A nanobody against a DUF2750 domain protein

A protein surface that mixes charged and nonpolar side chains poses two problems at once. A binder must cover the nonpolar patches closely enough to exclude water, yet supply partners for the polar groups that lose their water in the process. The site considered here, formed by helices and adjoining loops of a DUF2750 domain-containing protein from a Myxococcales bacterium, is such a surface. All the structures and changes in binding described below come from computation, not from experiment.

The target sequence is: MHPDKFRNILAFDAPGRYDYFVRKVCDFEAIWGLYKEGWATGMTEHQASAIPVWPEREFAACCATGEWDGFTPKAIALHDFLDSWLPGATAEGRAFAIFPTPSEKAVTVESDRLLSDLRSEMASYT

The starting binder, a nanobody of 113 residues, is: DVQLVESGGGLVQPGGSLRLSCAASESIADIRKMAWYRQGPGEQRELVAVILRLGTTFYADSVKGRFTISRDNAKNMVYLLMSNLRPEDTAVYYCNRSIDAPWGQGTQVTVSS

Folding the sequences together gives this model.
Amino acid sequence: MHPDKFRNILAFDAPGRYDYFVRKVCDFEAIWGLYKEGWATGMTEHQASAIPVWPEREFAACCATGEWDGFTPKAIALHDFLDSWLPGATAEGRAFAIFPTPSEKAVTVESDRLLSDLRSEMASYT
Amino acid sequence: DVQLVESGGGLVQPGGSLRLSCAASESIADIRKMAWYRQGPGEQRELVAVILRLGTTFYADSVKGRFTISRDNAKNMVYLLMSNLRPEDTAVYYCNRSIDAPWGQGTQVTVSS
């Protein structure tokens, strides 16, 4: 990834990073999480469990710090995300933290909202 | 410009099967998405199925579990395998690759009891 792209996208606010995530996940057909003997999770400000996810490896890698030190980026095929991860997270009452950065919090979204947005992107004319 | 030609439609009884084909004039390997739409008499054109470049698929609820979209990049073909057809599946079926691409003539599917 070009360094200027990396810097410019990290400068987006949380809603902008959410929109970028939805578009790029459908382009790449892959989602990135952080993994170390299990997937990284965090807590929302409402004390709910949330799974952090990123559109590209490098964005996940830069967040492997603090409590996630030693975690490594791991790809999830979009097919598996749609068919397994979203239903599984709903069943366990877990949300998704979309594209956090080292300095800024993510949009947190429930599985049904995220699924709807991904379906809309897949169905879009653009 | 990629031209798309639909074929494989016909008259079939309820519960029957058909496979629609979409032949492209050029390579489809790098085309981000390919989709099937349909338009019944007096209805708006509706999305039926999508296949993304790397094979992720999406289906309208009305056809999920009955229809399968696939692509064969080597043959520049997109397919729609339709099973357990119902009278409400009667429509002209179209394939398309982008928002600005021209629509072809489509292929008529008629499911008649």

Residues are numbered sequentially along each chain, without an antibody numbering scheme. The target presents C26, D27 and E29, the helical residue L78, and a terminal stretch from R119 to T126. The binder meets these with its loops CDR1, CDR2 and CDR3 and a little of its framework. Each design is made from, and compared with, the best one so far, called the working design.

The first design makes two swaps in CDR2, L to R at position 52 and L to F at position 54. L52 rests against the target's C26, E29 and M122, while L54 lies against E29 and hydrogen bonds to it through the backbone. The design is a poorer predicted binder, and its placement on the target is uncertain. A charge at 52 or a ring at 54 may fit badly, but the two effects cannot be separated.

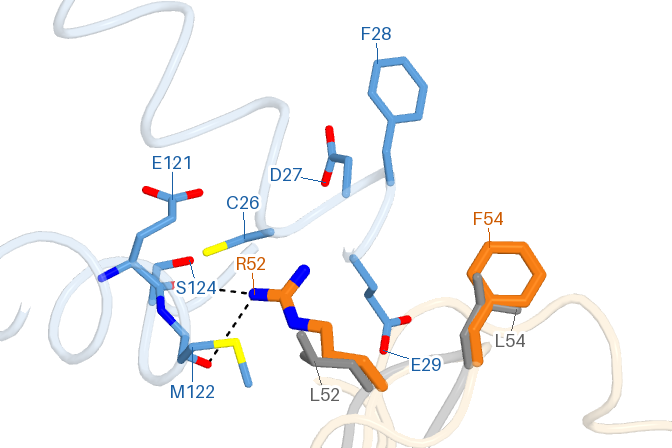
L to R at position 52 and L to F at position 54 near the target's C26, E29 and M122, with old side chains gray, new ones orange and target residues blue. Here and below, any dashes link polar atoms that lie close in one sampled model; the text follows the consensus of the predictions, so the two can differ.

The next design changes L to S at position 52 alone, replacing the side chain that touches C26, E29 and M122. The modelled interaction gets much weaker, and no reliable pose emerges. Serine is small and polar, so it probably leaves uncovered the nonpolar surface that leucine buries.

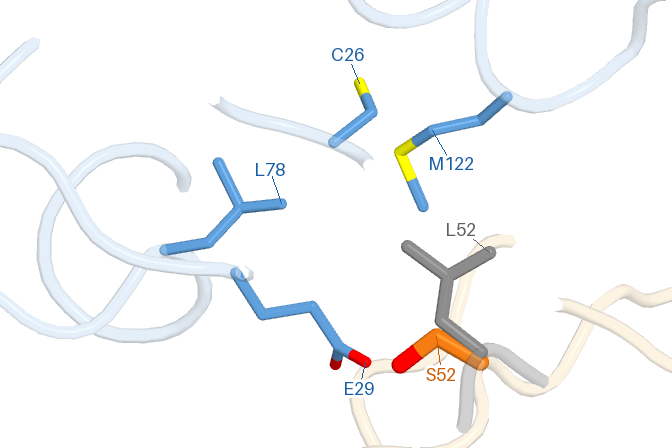
L to S at position 52, laid onto the earlier pose, with the target's C26, E29 and M122.

In CDR1, R to V at position 32 replaces an arginine that forms a salt bridge with the target's D27. The result is a large predicted loss, with no dependable model of the complex. Valine has neither the reach nor the charge to pair with that carboxylate.

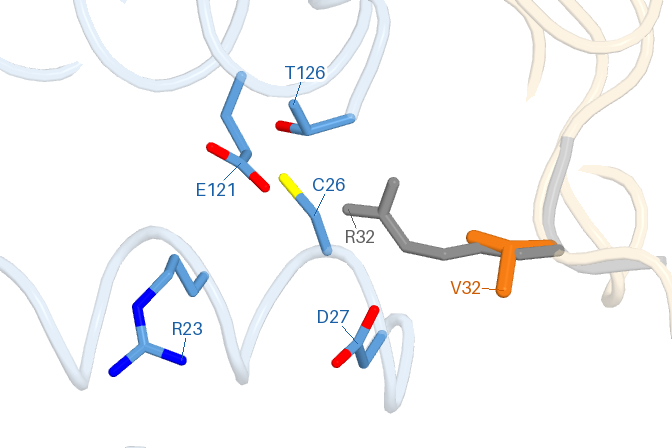
R to V at position 32, laid onto the earlier pose, with the target's D27 and E121.

The swap T to I at position 57 alters a CDR2 residue that only grazes the target's M122. It is predicted to be neutral, and the working design is unchanged. Isoleucine makes the same marginal contact, so its extra nonpolar surface apparently finds little to cover.

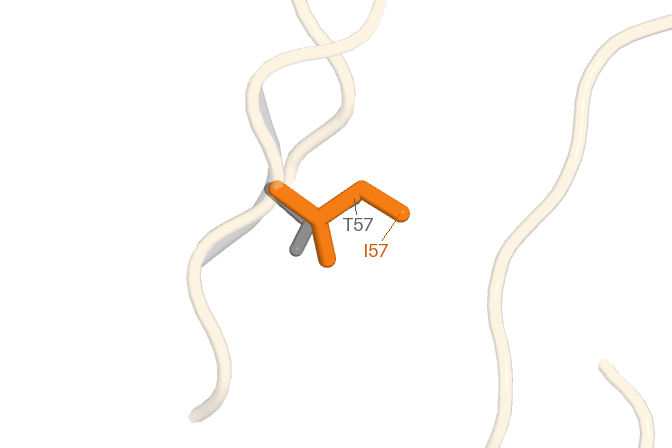
T to I at position 57, with no target residue close enough to be drawn.

Another design tries L to N at position 52, again in the spot bordered by the target's C26, E29 and M122. It comes out far behind in the prediction and has no well-defined pose. Asparagine is close to leucine in size, so taken with serine it suggests that this position needs nonpolar character as well as bulk.

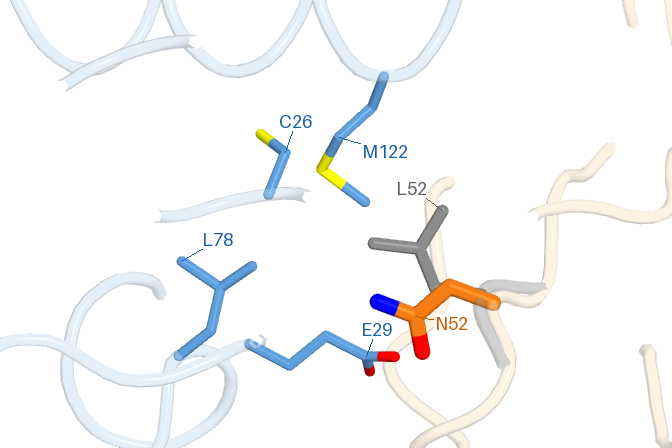
L to N at position 52, laid onto the earlier pose, with the target's C26, E29 and M122.

T to E at position 56 comes together with I to F at position 99. T56, in CDR2, hydrogen bonds to the target's E29 through both backbone and side chain and lies against E29 and L78; I99, in CDR3, touches Y125. The pair is predicted to be strongly deleterious, and the binder cannot be placed with confidence. An acid beside E29 is a plausible cause, although this design alone cannot separate it from the larger ring at 99.

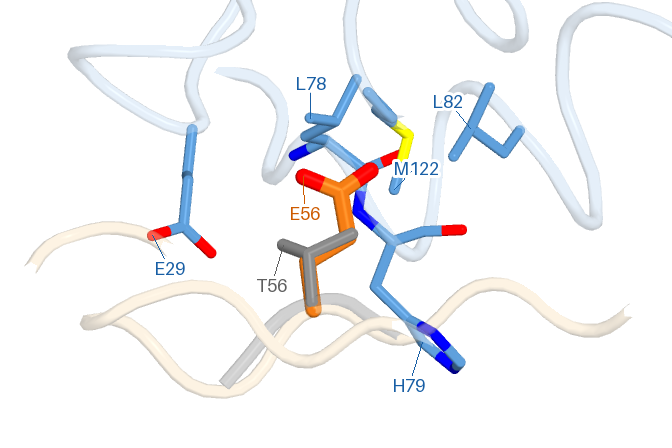
T to E at position 56, laid onto the earlier pose, with the target's E29 and L78.

T to N at position 56 exchanges the same threonine, with its hold on E29 and L78, for an uncharged amide. The modelled interaction gets weaker and the pose becomes uncertain. Asparagine can donate hydrogen bonds, but it probably cannot reproduce the placement of threonine's hydroxyl or the packing of its methyl group.

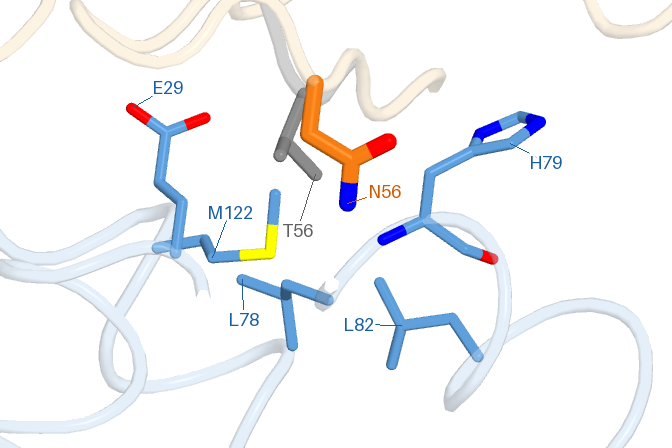
T to N at position 56, laid onto the earlier pose, with the target's E29 and L78.

T to E at position 56 is then made by itself, at the residue that contacts E29 and L78. This design is a much poorer predicted binder, without a trustworthy pose. The glutamate is thus enough for a large loss, likely because it replaces a hydrogen bond donor with a charge that repels E29. The effect of phenylalanine at 99 remains unknown.

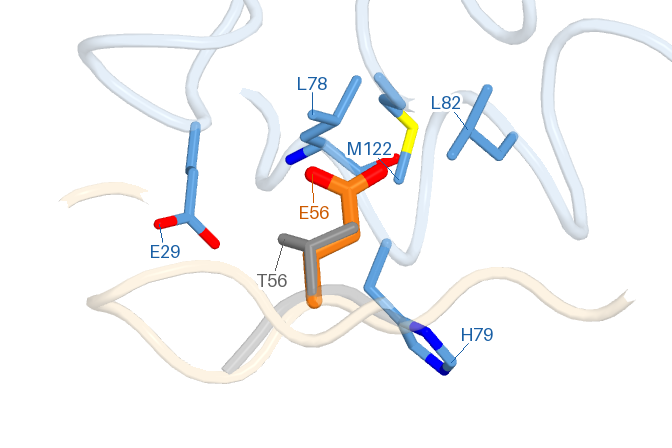
T to E at position 56 as a single swap, laid onto the earlier pose, with the target's E29, L78 and H79.

A further design combines R to Y at position 32 with G to H at position 55. R32 pairs with the target's D27, and G55 in CDR2 makes a backbone hydrogen bond to E29. A large predicted loss follows, and the complex has no settled arrangement. Tyrosine gives up the salt bridge, and histidine may crowd a turn that suits glycine; either or both could be responsible.

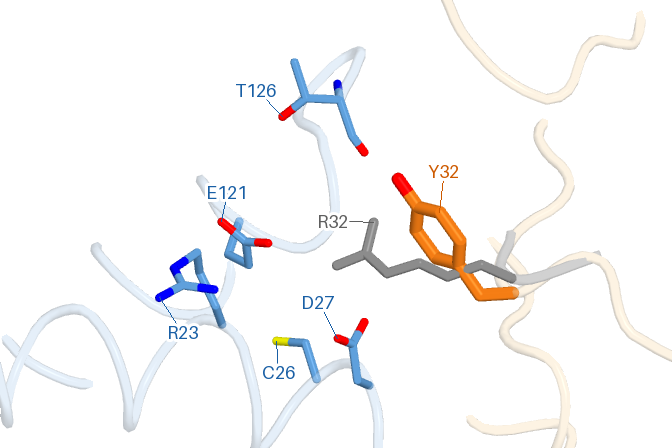
R to Y at position 32, laid onto the earlier pose, with the target's D27 and E121.

T to D at position 56 puts a shorter acid in place of the threonine that touches E29 and L78. The swap is predicted to be strongly deleterious and yields no reliable pose. Both acids fare worse here than the neutral amide, which fits a cost for losing threonine's fit and a further cost for bringing negative charge up to E29.

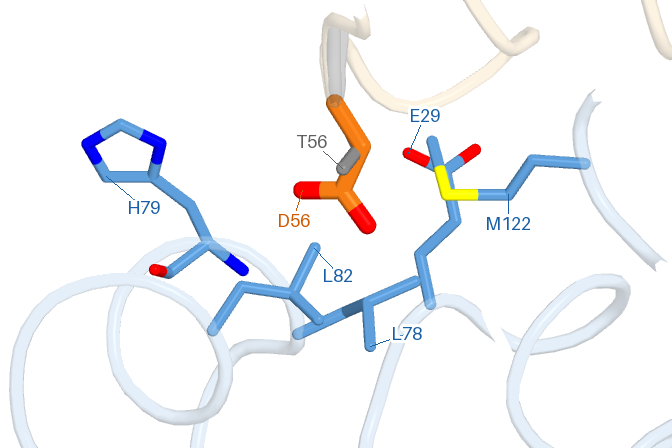
T to D at position 56, laid onto the earlier pose, with the target's E29 and L78.

Farther along CDR2, F to D at position 58 replaces a ring that lies against the target's R119 and M122. The design comes out far ahead in the prediction and becomes the working design. D58 still touches both residues and adds a salt bridge with R119. The binder's K64 no longer sits close to the like charge of R119, and its S98 now meets Y125. The likely reason for the gain is that the target's arginine acquires a counter-charge where it previously had a positive neighbour.

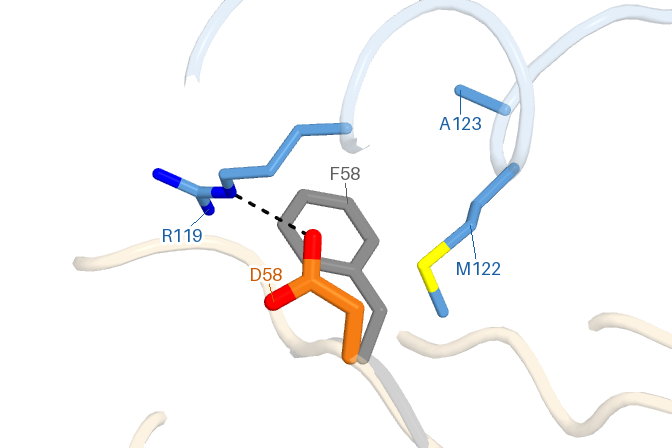
F to D at position 58, with the target's R119, M122 and A123.

With D58 in place, K to L at position 33 changes a CDR1 lysine that hydrogen bonds to the backbone of the target's E121, M122 and S124 and touches M122. The modelled interaction gets much weaker. The binder adopts a different pose, in which L33 lies against the target's P15 and Y18. Backbone carbonyls at the end of a helix are good partners for an ammonium group, and leucine has nothing to offer them, so the swap probably removes an anchor.

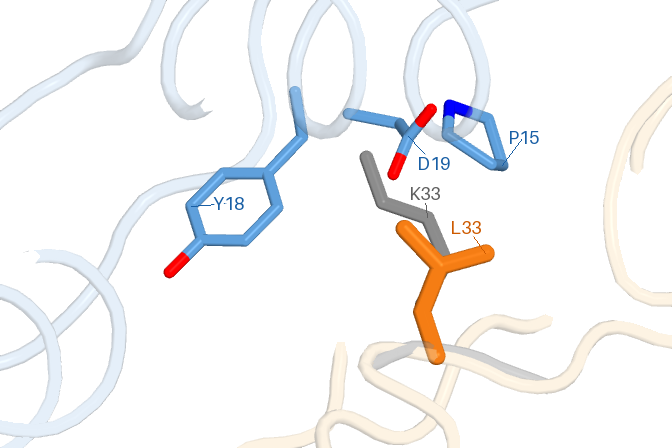
K to L at position 33, with the old binder laid onto the new pose, beside the target's P15, Y18 and D19.

R to F at position 32 replaces an arginine that, in the working design, bridges to both D27 and E121 of the target. The prediction shows a large loss and no clear pose. Valine, tyrosine and phenylalanine differ in size but all lack positive charge, which points to charge as the property that matters here.

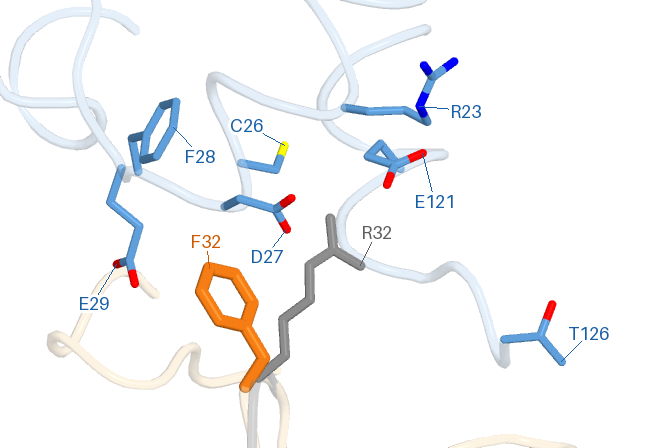
R to F at position 32, laid onto the earlier pose, with the target's D27 and E121.

D to N at position 58 exchanges the aspartate that pairs with R119 and touches M122 for its amide. The design is a poorer predicted binder. N58 keeps the packing and hydrogen bonds to R119, but the salt bridge is gone. The binder's T56 picks up contact with M122, and its K64 is again close to R119. Since the two side chains have nearly the same shape, the comparison suggests that the negative charge itself is valuable.

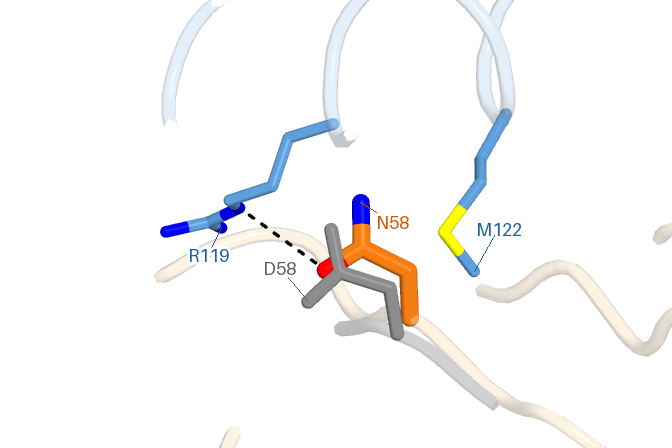
D to N at position 58, with the target's R119 and M122.

R to S at position 53 is paired with D to N at position 100. R53, in CDR2, hydrogen bonds to the target's E29 through its backbone, while D100, in CDR3, has no lasting contact with the target. This design comes out behind in the prediction. S53 keeps the backbone bond and adds one from its side chain to E29, the binder's K33 gains a bond to S124, and N100 stays out of contact. These contacts do not explain the loss. Removing a positive charge near D27 and E29 may contribute, but neither swap is tested alone.

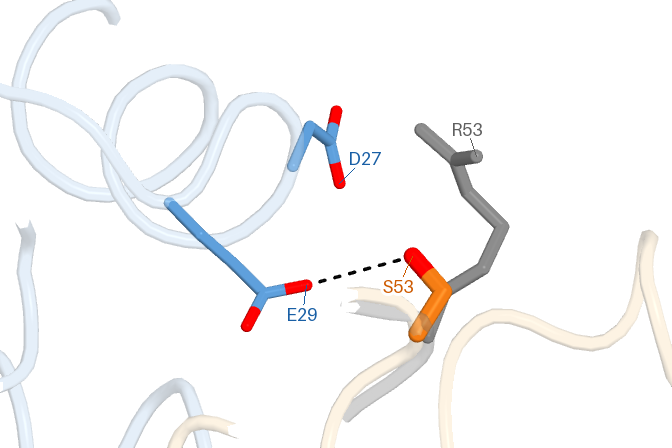
R to S at position 53, with the target's D27 and E29.

L to P at position 54 alters a residue that lies against the target's E29 and bonds to it through the backbone. The swap is predicted to be strongly deleterious, leaving the pose undetermined. Proline has no amide hydrogen to donate and restricts the backbone, so it probably disrupts the loop's hold on the carboxylate.

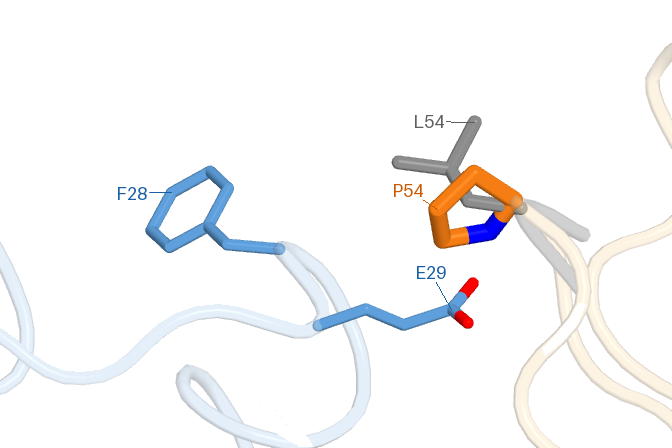
L to P at position 54, laid onto the earlier pose, with the target's F28 and E29.

V to L at position 50 is combined with D to N at position 100. V50, in CDR2, touches the target's M122, and D100 has no steady partner on the target. The design is a better predicted binder, and both swaps pass into the working design. L50 reaches A123 as well as M122, while N100 remains out of contact. The binder's R32 gives up its bridge to E121 and meets Y125, and K33 shifts its backbone partners from M122 and S124 to A123 and Y125. Fuller packing by leucine is a plausible reason, but N100 appears in both a loss and a gain, and neither swap can be credited alone.

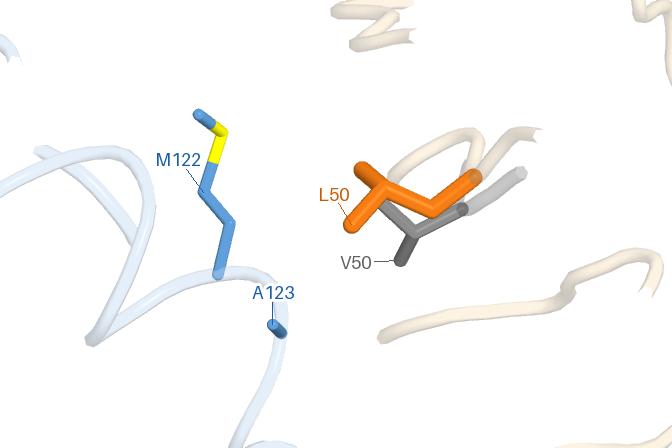
V to L at position 50, with the target's M122 and A123.

In CDR3, R to G at position 97 replaces an arginine that hydrogen bonds to the backbone of the target's T126. The modelled interaction gets stronger, and the swap is kept. G97 has no steady target contact, but the binder's L47 now touches A123 and its S98 touches Y125. Removing the long side chain may let the target's terminal residues settle against the binder, repaying the lost hydrogen bond.

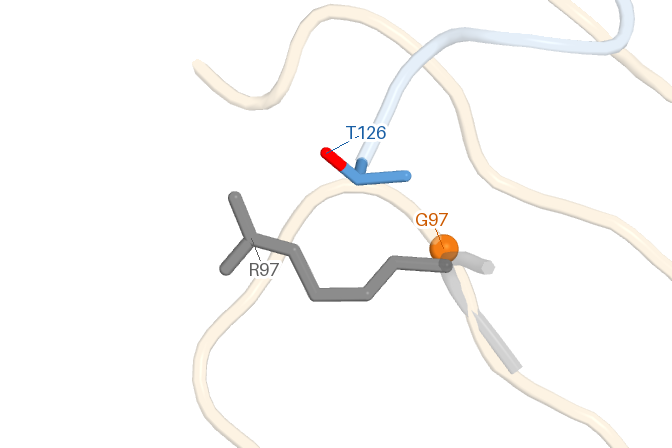
R to G at position 97, with the target's T126.

This design is the best overall. It carries V to L at position 50, F to D at position 58, R to G at position 97 and D to N at position 100, and it is a much better predicted binder than the starting design, with a confidently modelled interface.

Its sequence is: DVQLVESGGGLVQPGGSLRLSCAASESIADIRKMAWYRQGPGEQRELVALILRLGTTDYADSVKGRFTISRDNAKNMVYLLMSNLRPEDTAVYYCNGSINAPWGQGTQVTVSS

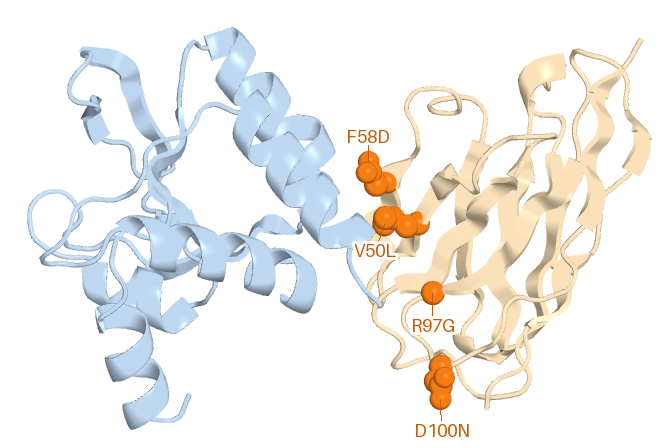
The whole final complex, with the target pale blue, the binder pale orange and the side chains that differ from the start as orange spheres.

The predictions favor a binder that answers each charge on this target locally. They favor arginine at binder position 32 for the target's D27, and lysine at 33 for the backbone of the terminal stretch. The target's R119 is best met by an acid at 58, joined in the final model by the binder's D61 and the backbone of Y59. The target's E29 is held by the backbone of binder residues 53 to 56, together with the hydroxyl of T56.

Between these polar anchors, the predictions favor nonpolar packing on the target's M122, A123 and Y125, with leucine at binder position 52 and, less certainly, at 50. Glycine is preferred to arginine at 97, and position 57 tolerates isoleucine. They disfavor polar side chains at 52, loss of the positive charge at 32 or 33, proline at 54, and replacement of T56, above all by an acid.